# Mutating a minibinder against a bacterial phosphoesterase

The target was a bacterial phosphoesterase: MLNSRQQLSMFVPVQAAIELEQVRRIVDPVQSSLIPAHITLCREDELGDLPAIRSRLQSLHLPAISLSFAPAEIFYEHGLIMHCVAGEDAFLHLREFVLDSKDIRAQRPHLTLAHSRNPKAPNNSLEVAASLPTPLQLVFPSICLIEQSSNHPWRVLETYEFSDGA

The starting minibinder was: MSRRRFKSRRPAREAIQELIDFIDYSDSPDLEEMMFALRRLKKKGVLPDVEIEELEEEAKEFFDAGNNNYNKYIKVLKKYL

In silico complex, binder last:
């Protein structure tokens, strides 16, 4: 049976992601082949009323989300994660807007470099991740509706642009 | 006094919080990944086997292909904090 799931995610812009992708290819080549560097905004269990969510996203008038991340740390076995240290309030307000509710999971934004679910890559280490500038400041210009079928790479179905901050 | 087997609850709470963090910060685990994580929790020996078996049964309920319910399973796990 074909398994598919949809999520909303914010991708790191290509020019800002050059060093991130170099690190991700080394520390988690499996995940790097499936999806670019990103922040998950909403997981599949939050997308029950997808038509309403898409309608709200089509009227999106919020500024781009700016987040800052702490140095990488080990997370759950051989995982590597960068925790958010600035911008979390805007991220929460965006989730509340998208989901049209304040009664939602308190999800903190994070940037995952290596997932413990994948086999540990030979060069997976904090030393490799330490080459990233920190605090790492990123600006996310858009929200993407994405879909994964089985274990294939995620594909972008729709893109919703944030407004310029003016 | 029945304190011969009294255990600190901190190791169990720490292991449960790690599992919650795994769900929140990994790439949206499916049932197979959750069962792997629960087997690792079992190996830590911080919860009775009957409780691990209950968590496994609940994972089978909330993690189904294309219908993973992370919010409900996290609420189950939070009862152990």
């Amino acid at each position: 049976m074909l398994n598919s799931r949809q999520q909303l995610s914010m991708f790191v812009p290509v020019q800002a992601a050059i060093e991130l992708e170099q690190v991700r290819r080394i520390v988690d080549p499996v995940q790097s082949s499936l999806i670019p560097a990103h922040i998950t905004l909403c997981r599949e269990d939050e997308l029950g009323d997808l038509p309403a969510i898409r309608s709200r996203l089509q009227s999106l008038h919020l500024p781009a989300i700016s987040l800052s991340f702490a140095p990488a740390e080990i997370f759950y076995e051989h995982g590597l994660i960068m925790h958010c240290v600035a911008g979390e309030d805007a991220f929460l307000h965006l989730r509340e807007f998208v989901l049209d509710s304040k009664d939602i999971r308190a999800q903190r934004p994070h940037l995952t470099l290596a997932h413990s679910r994948n086999p540990k890559a030979p060069n997976n280490s904090l030393e490799v991740a330490a080459s990233l500038p920190t605090p790492l400041q990123l600006v996310f210009p858009s929200i993407c509706l994405i879909e994964q079928s089985s274990n294939h790479p995620w594909r972008v179905l729709e893109t919703y642009e944030f407004s310029d901050g003016a | 006094m029945s304190r011969r087997r009294f255990k600190s609850r901190r190791p169990a709470r720490e292991a449960i919080q790690e599992l919650i963090d795994f769900i929140d910060y990994s790439d949206s685990p499916d049932l197979e990944e959750m069962m792997f994580a629960l087997r690792r929790l079992k190996k830590k020996g911080v919860l009775p086997d009957v409780e691990i078996e209950e968590l496994e049964e609940e994972a089978k309920e909330f993690f189904d292909a294309g219908n993973n319910n992370y919010n409900k399973y996290i609420k189950v796990l939070k009862k152990y904090l």

All structures and binding outcomes here were predicted by computer, and none was measured experimentally.

## 1. F36W

Binder F36, in helix 2, had no stable contact with the target. After F36W, the binder was predicted to bind more tightly, and this mutant became the parent sequence. W36 rested against target Y76 and E77, suggesting that the larger indole ring reached a surface that phenylalanine could not.

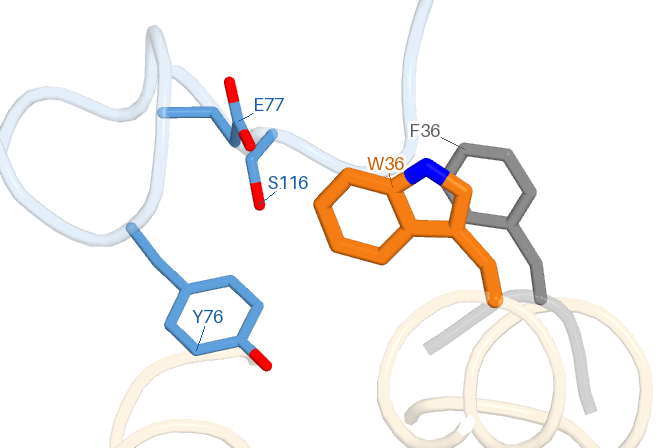
F36W beside target Y76, E77 and S116, with the old side chain gray, the new one orange and target residues blue. Throughout, dashed lines are the polar contacts of just the one model drawn; the text goes by what most predictions agree on, which may be fewer bonds.

## 2. N68F

Binder loop residue N68 only grazed target R5, E44 and D45. Modelled binding after N68F fell below that of the parent sequence, which was kept. F68 merely brushed D45, and binder Y70 lost its hydrogen bond to target R5. A hydrophobic ring probably suited this charged patch poorly.

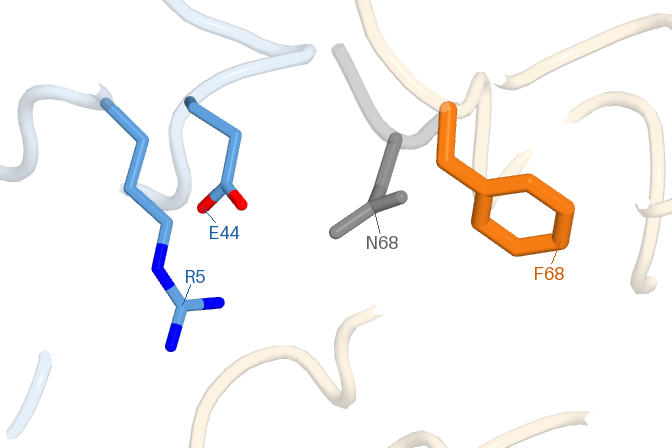
N68F with target R5 and E44.

## 3. Y25N

In helix 1, binder Y25 lay against target F75, I81, H83 and H110 and hydrogen-bonded to R108 and T112. Introducing Y25N left predicted affinity about unchanged, and the mutation was not adopted. N25 still touched F75 and I81, with backbone hydrogen bonds to H110 and T112 that may have offset the missing ring.

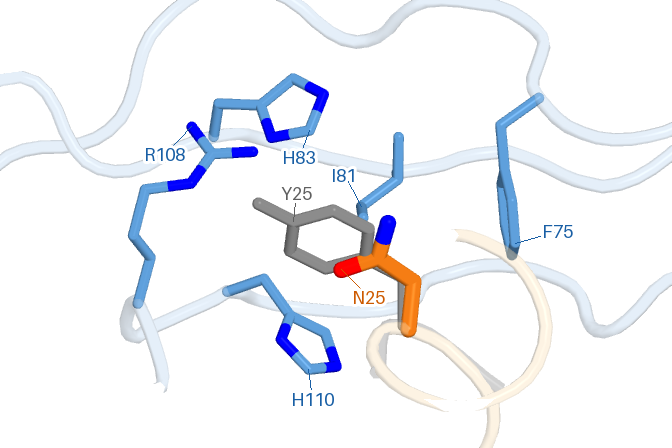
Y25N with target F75, I81, H83, R108 and H110.

## 4. D24E

Binder D24, in helix 1, formed salt bridges with target R43 and R105. With D24E, the prediction was that recognition would probably deteriorate, so aspartate stayed. E24 made only glancing contact with these arginines and nearby residues. The charge was the same, but the extra methylene may have misplaced it.

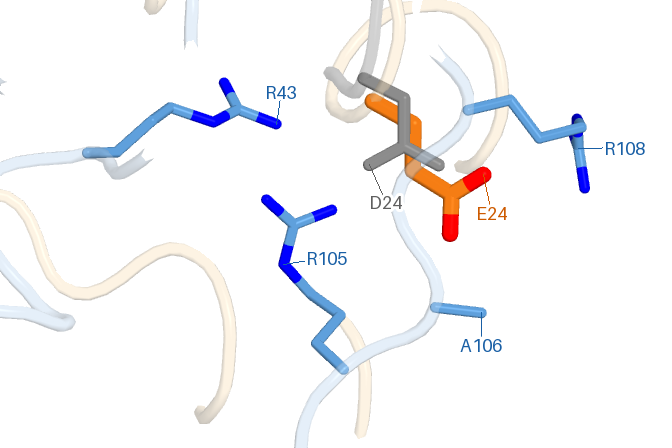
D24E with target R43, R105, A106 and R108.

## 5. Y70E

Binder Y70, in helix 4, lay along target R43, E44 and D45, with side-chain hydrogen bonds to R5 and E44. The Y70E mutant was predicted to be less able to bind and was dropped. E70 gained a salt bridge to R43 but sat close to the acidic E44 and D45. Repulsion and the loss of the ring plausibly outweighed that gain.

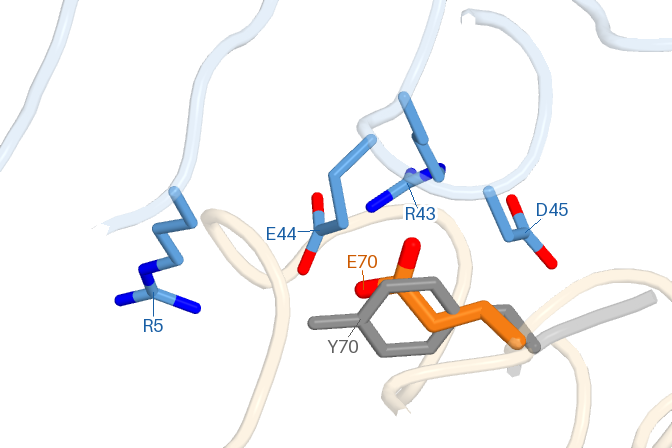
Y70E with target R5, R43, E44 and D45.

## 6. Y70Q

Y70Q put neutral glutamine in place of the same tyrosine, beside target R5, R43, E44 and D45. After this mutation, the binder was expected to bind more loosely, and Y70 was retained. Q70 touched R43 and D45 but lacked tyrosine's hydrogen bonds to R5 and E44. Since an uncharged replacement also suffered, tyrosine's own contacts appeared to matter.

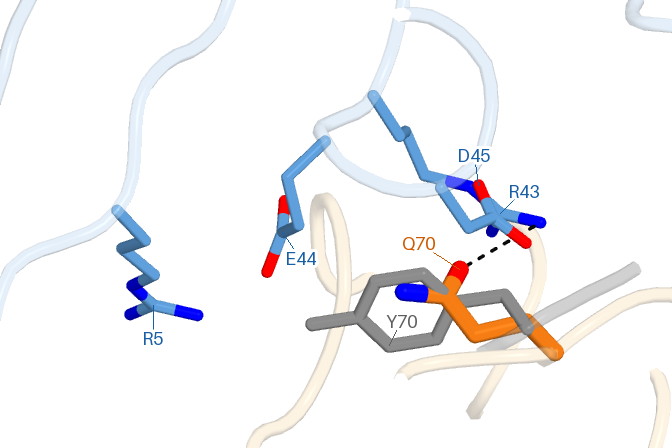
Y70Q with target R5, R43, E44 and D45.

## 7. R40V

Binder R40, in helix 2, touched target Y76 and formed a salt bridge with E77. Modelled binding moved upward after R40V, making F36W/R40V the parent sequence. V40 nestled against Y76 and E77. Compact nonpolar packing may have been worth more here than a salt bridge from a long, flexible side chain.

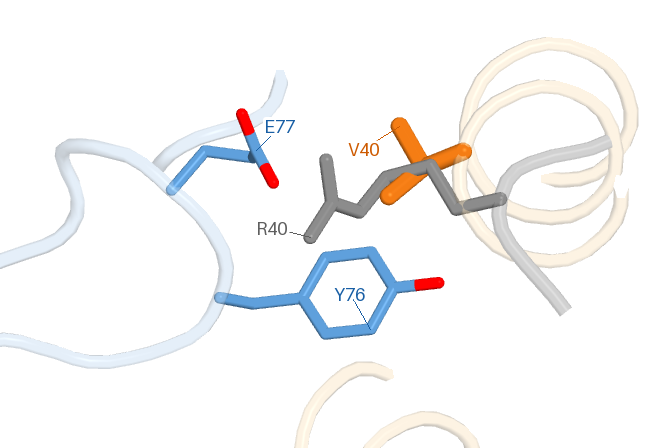
R40V with target Y76 and E77.

## 8. E33D

Binder E33, in helix 2, lay against target R117 in a salt bridge. Introducing E33D greatly increased predicted affinity, and the parent sequence became E33D/F36W/R40V. D33 kept the same interactions, so its own contacts did not explain the gain.

Elsewhere, binder L19 now touched target Y76. Binder D27 traded a hydrogen bond to target H38 for a backbone one to Q7, and binder S28 switched from target Q7 to R117. The shorter acid perhaps let the surrounding interface settle into a better fit.

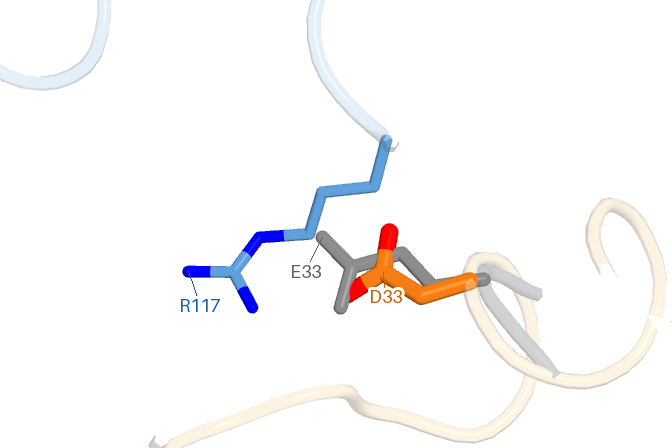
E33D with target R117.

## 9. D24E

D24E was tried on the new parent sequence, where binder D24 still paired with target R43 and R105. Recognition was predicted to continue essentially unaltered, and the mutation was not kept. This time E24 held a salt bridge to R105, which may explain why it was tolerated. A mutation's effect can depend on the sequence around it.

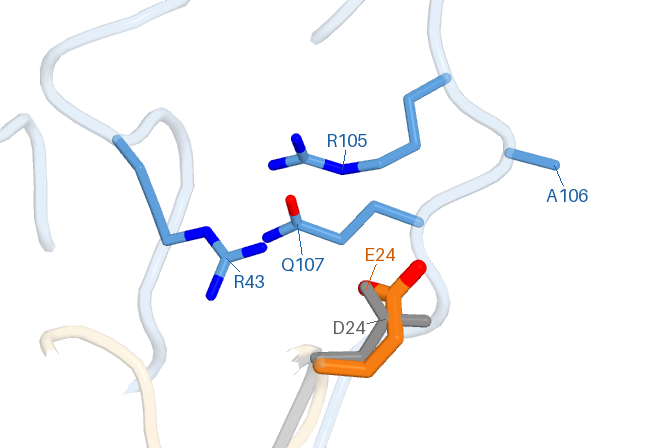
D24E with target R43, R105, A106 and Q107.

## 10. I74V

Binder I74, in helix 4, leaned on target R105. The I74V mutant was computed to be less able to bind and was set aside. Valine, one carbon smaller, made no lasting target contact, and binder D24 lost its salt bridge to target R43. Isoleucine's extra reach was probably needed to meet R105.

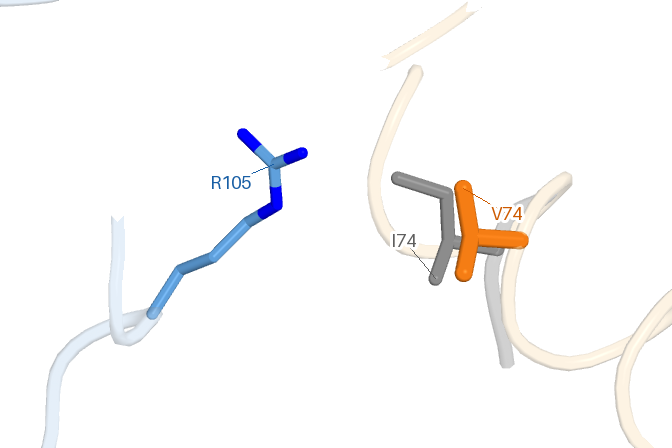
I74V with target R105.

## 11. S28D

Binder loop residue S28 touched target W154, hydrogen-bonded to R117 and made a backbone hydrogen bond with R5. After S28D, the binder was predicted to bind much as before, so serine stayed. D28 formed a salt bridge with R117 and added a hydrogen bond to W154. The cost of stripping water from a carboxylate may have cancelled these gains.

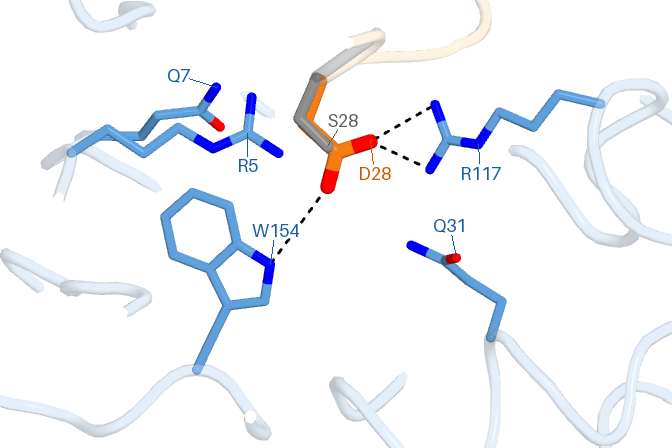
S28D with target R5, Q7, Q31, R117 and W154.

## 12. G66N

Binder G66, in a loop, shared a backbone hydrogen bond with target N3. Modelled binding after G66N moved neither clearly up nor down, and the parent sequence stood. N66 rested on N3 and hydrogen-bonded to the backbone of target S4, apparently an even exchange.

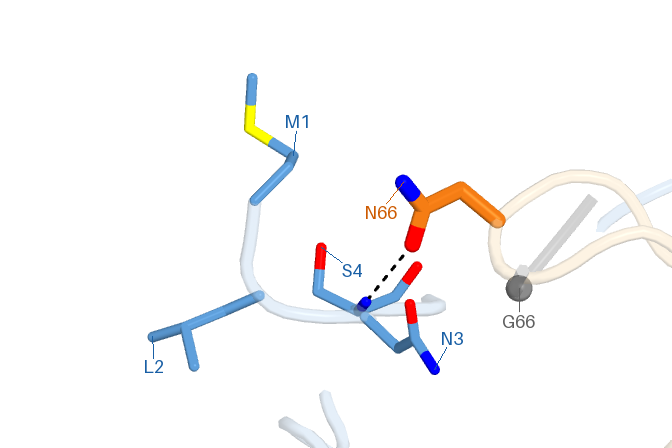
G66N with target M1, L2, N3 and S4.

## 13. D24F

D24F removed the helix 1 acid that paired with target R43 and R105. Introducing it sharply decreased predicted affinity, and it was discarded. F24 lay against R105 and made a backbone hydrogen bond with R43, but the salt bridges were gone, as were backbone bonds from binder D27 to target Q7 and R43. Together with the milder D24E results, this suggested that negative charge mattered here.

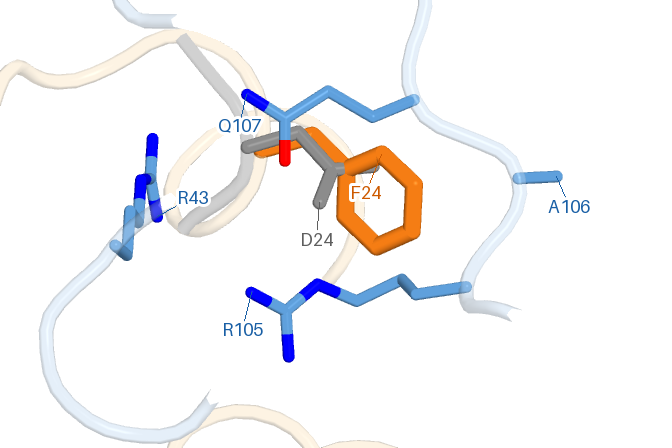
D24F with target R43, R105, A106 and Q107.

## 14. S26I

Binder S26, at the end of helix 1, made backbone hydrogen bonds with target H115 and R117. With S26I, recognition was expected to deteriorate severely, so serine was retained. I26 instead contacted target F75, I81 and T112, while binder L19 left target Y76 and binder F22 left target R117. The bulky, branched side chain seemed to force the binder into a less favorable position.

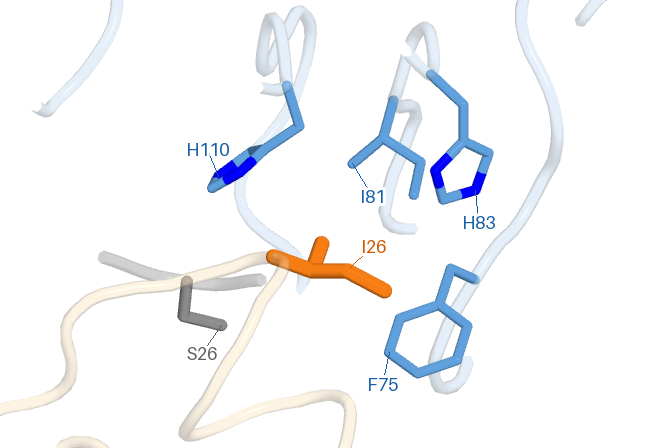
S26I with target F75, I81, H83 and H110, the old binder superimposed on the new pose.

## 15. A65L

Binder loop residue A65 scarcely reached target N3. The A65L mutant was predicted to be about as able to bind as the parent sequence and was not carried forward. L65 made fuller contact with N3, but leucine probably had little to gain from a polar residue near the target's terminus.

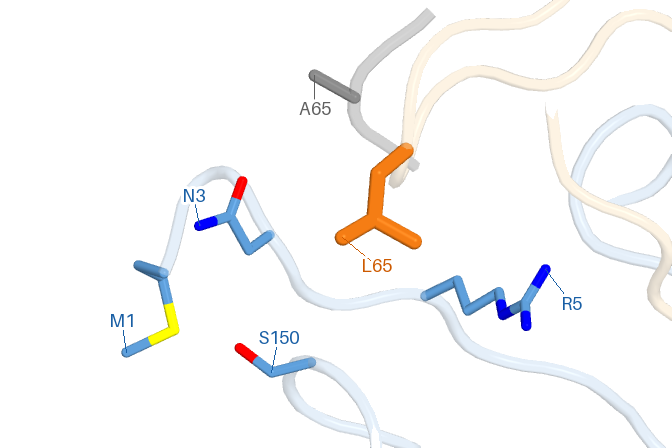
A65L with target M1, N3, R5 and S150.

## 16. D27W

Binder loop residue D27 hydrogen-bonded to target T40 and H110, touched H115 and made backbone hydrogen bonds with Q7 and R43. After D27W, the binder was predicted to bind far more loosely, and aspartate stayed. W27 only skimmed R43 and H110, and binder S26 and S28 lost their hydrogen bonds to target R117. Tryptophan was probably too large for this polar site and could not replace the carboxylate's bonds.

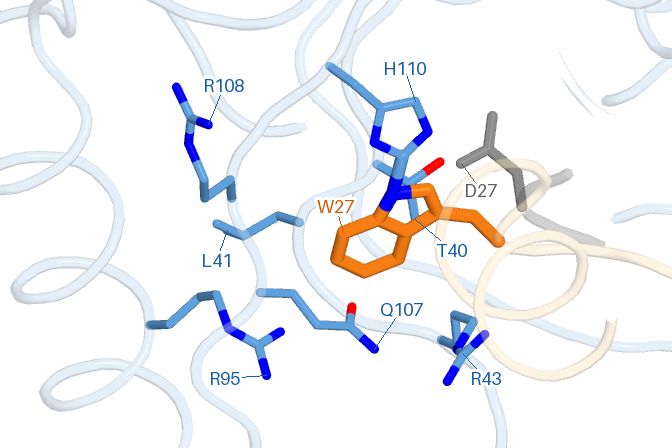
D27W with target residues including T40, R43 and H110.

## 17. L41F

Binder L41, in helix 2, had only faint contact with target Y76. Modelled binding moved downward after L41F, and the parent sequence was kept. F41 touched Y76 just as lightly, so local contacts did not explain the decline. The effect may have been indirect, since binder D27 lost hydrogen bonds to target Q7, T40 and R43, although other bonds formed.

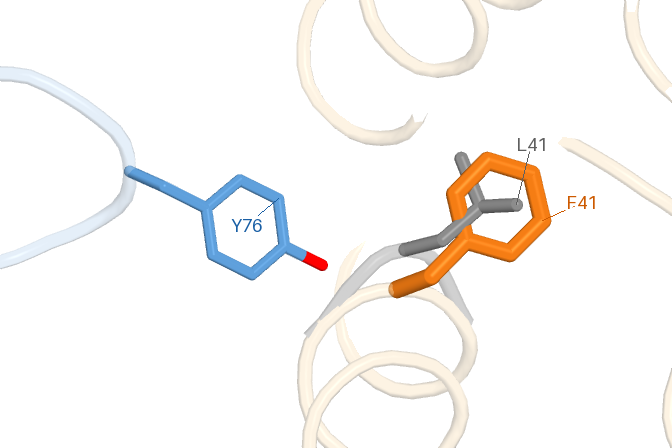
L41F with target Y76.

## The best design and what the target favored

The best design was E33D/F36W/R40V, predicted to bind far better than the starting minibinder, with a confidently modelled interface.

Its sequence was: MSRRRFKSRRPAREAIQELIDFIDYSDSPDLEDMMWALRVLKKKGVLPDVEIEELEEEAKEFFDAGNNNYNKYIKVLKKYL

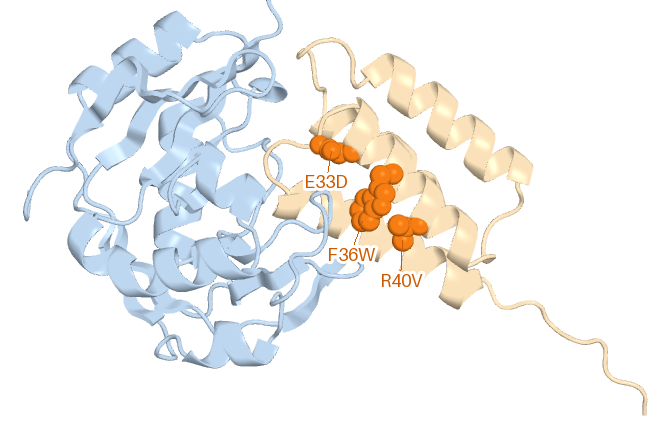
The final complex, with the target pale blue, the binder pale orange and the side chains changed by E33D/F36W/R40V as orange spheres.

On binder helix 2, the predictions favored a large aromatic at position 36 and a compact hydrophobic side chain at 40, both against target Y76 and E77, and a short acid at 33 facing target R117. In helix 1 and the following loop, they favored an acid at 24, most reliably aspartate, for target R43 and R105, a small serine at 26, and aspartate at 27 for target T40 and H110. On helix 4, they favored tyrosine at 70 along target R43, E44 and D45, and isoleucine at 74 against target R105.

Binder positions 25, 28, 65 and 66 tolerated the substitutions tried, without predicted benefit even where contacts were added. The predictions argued against bulky hydrophobic residues at binder positions 24, 26, 27 and 68, phenylalanine at 41, glutamate or glutamine at 70, and shortening the side chain at 74.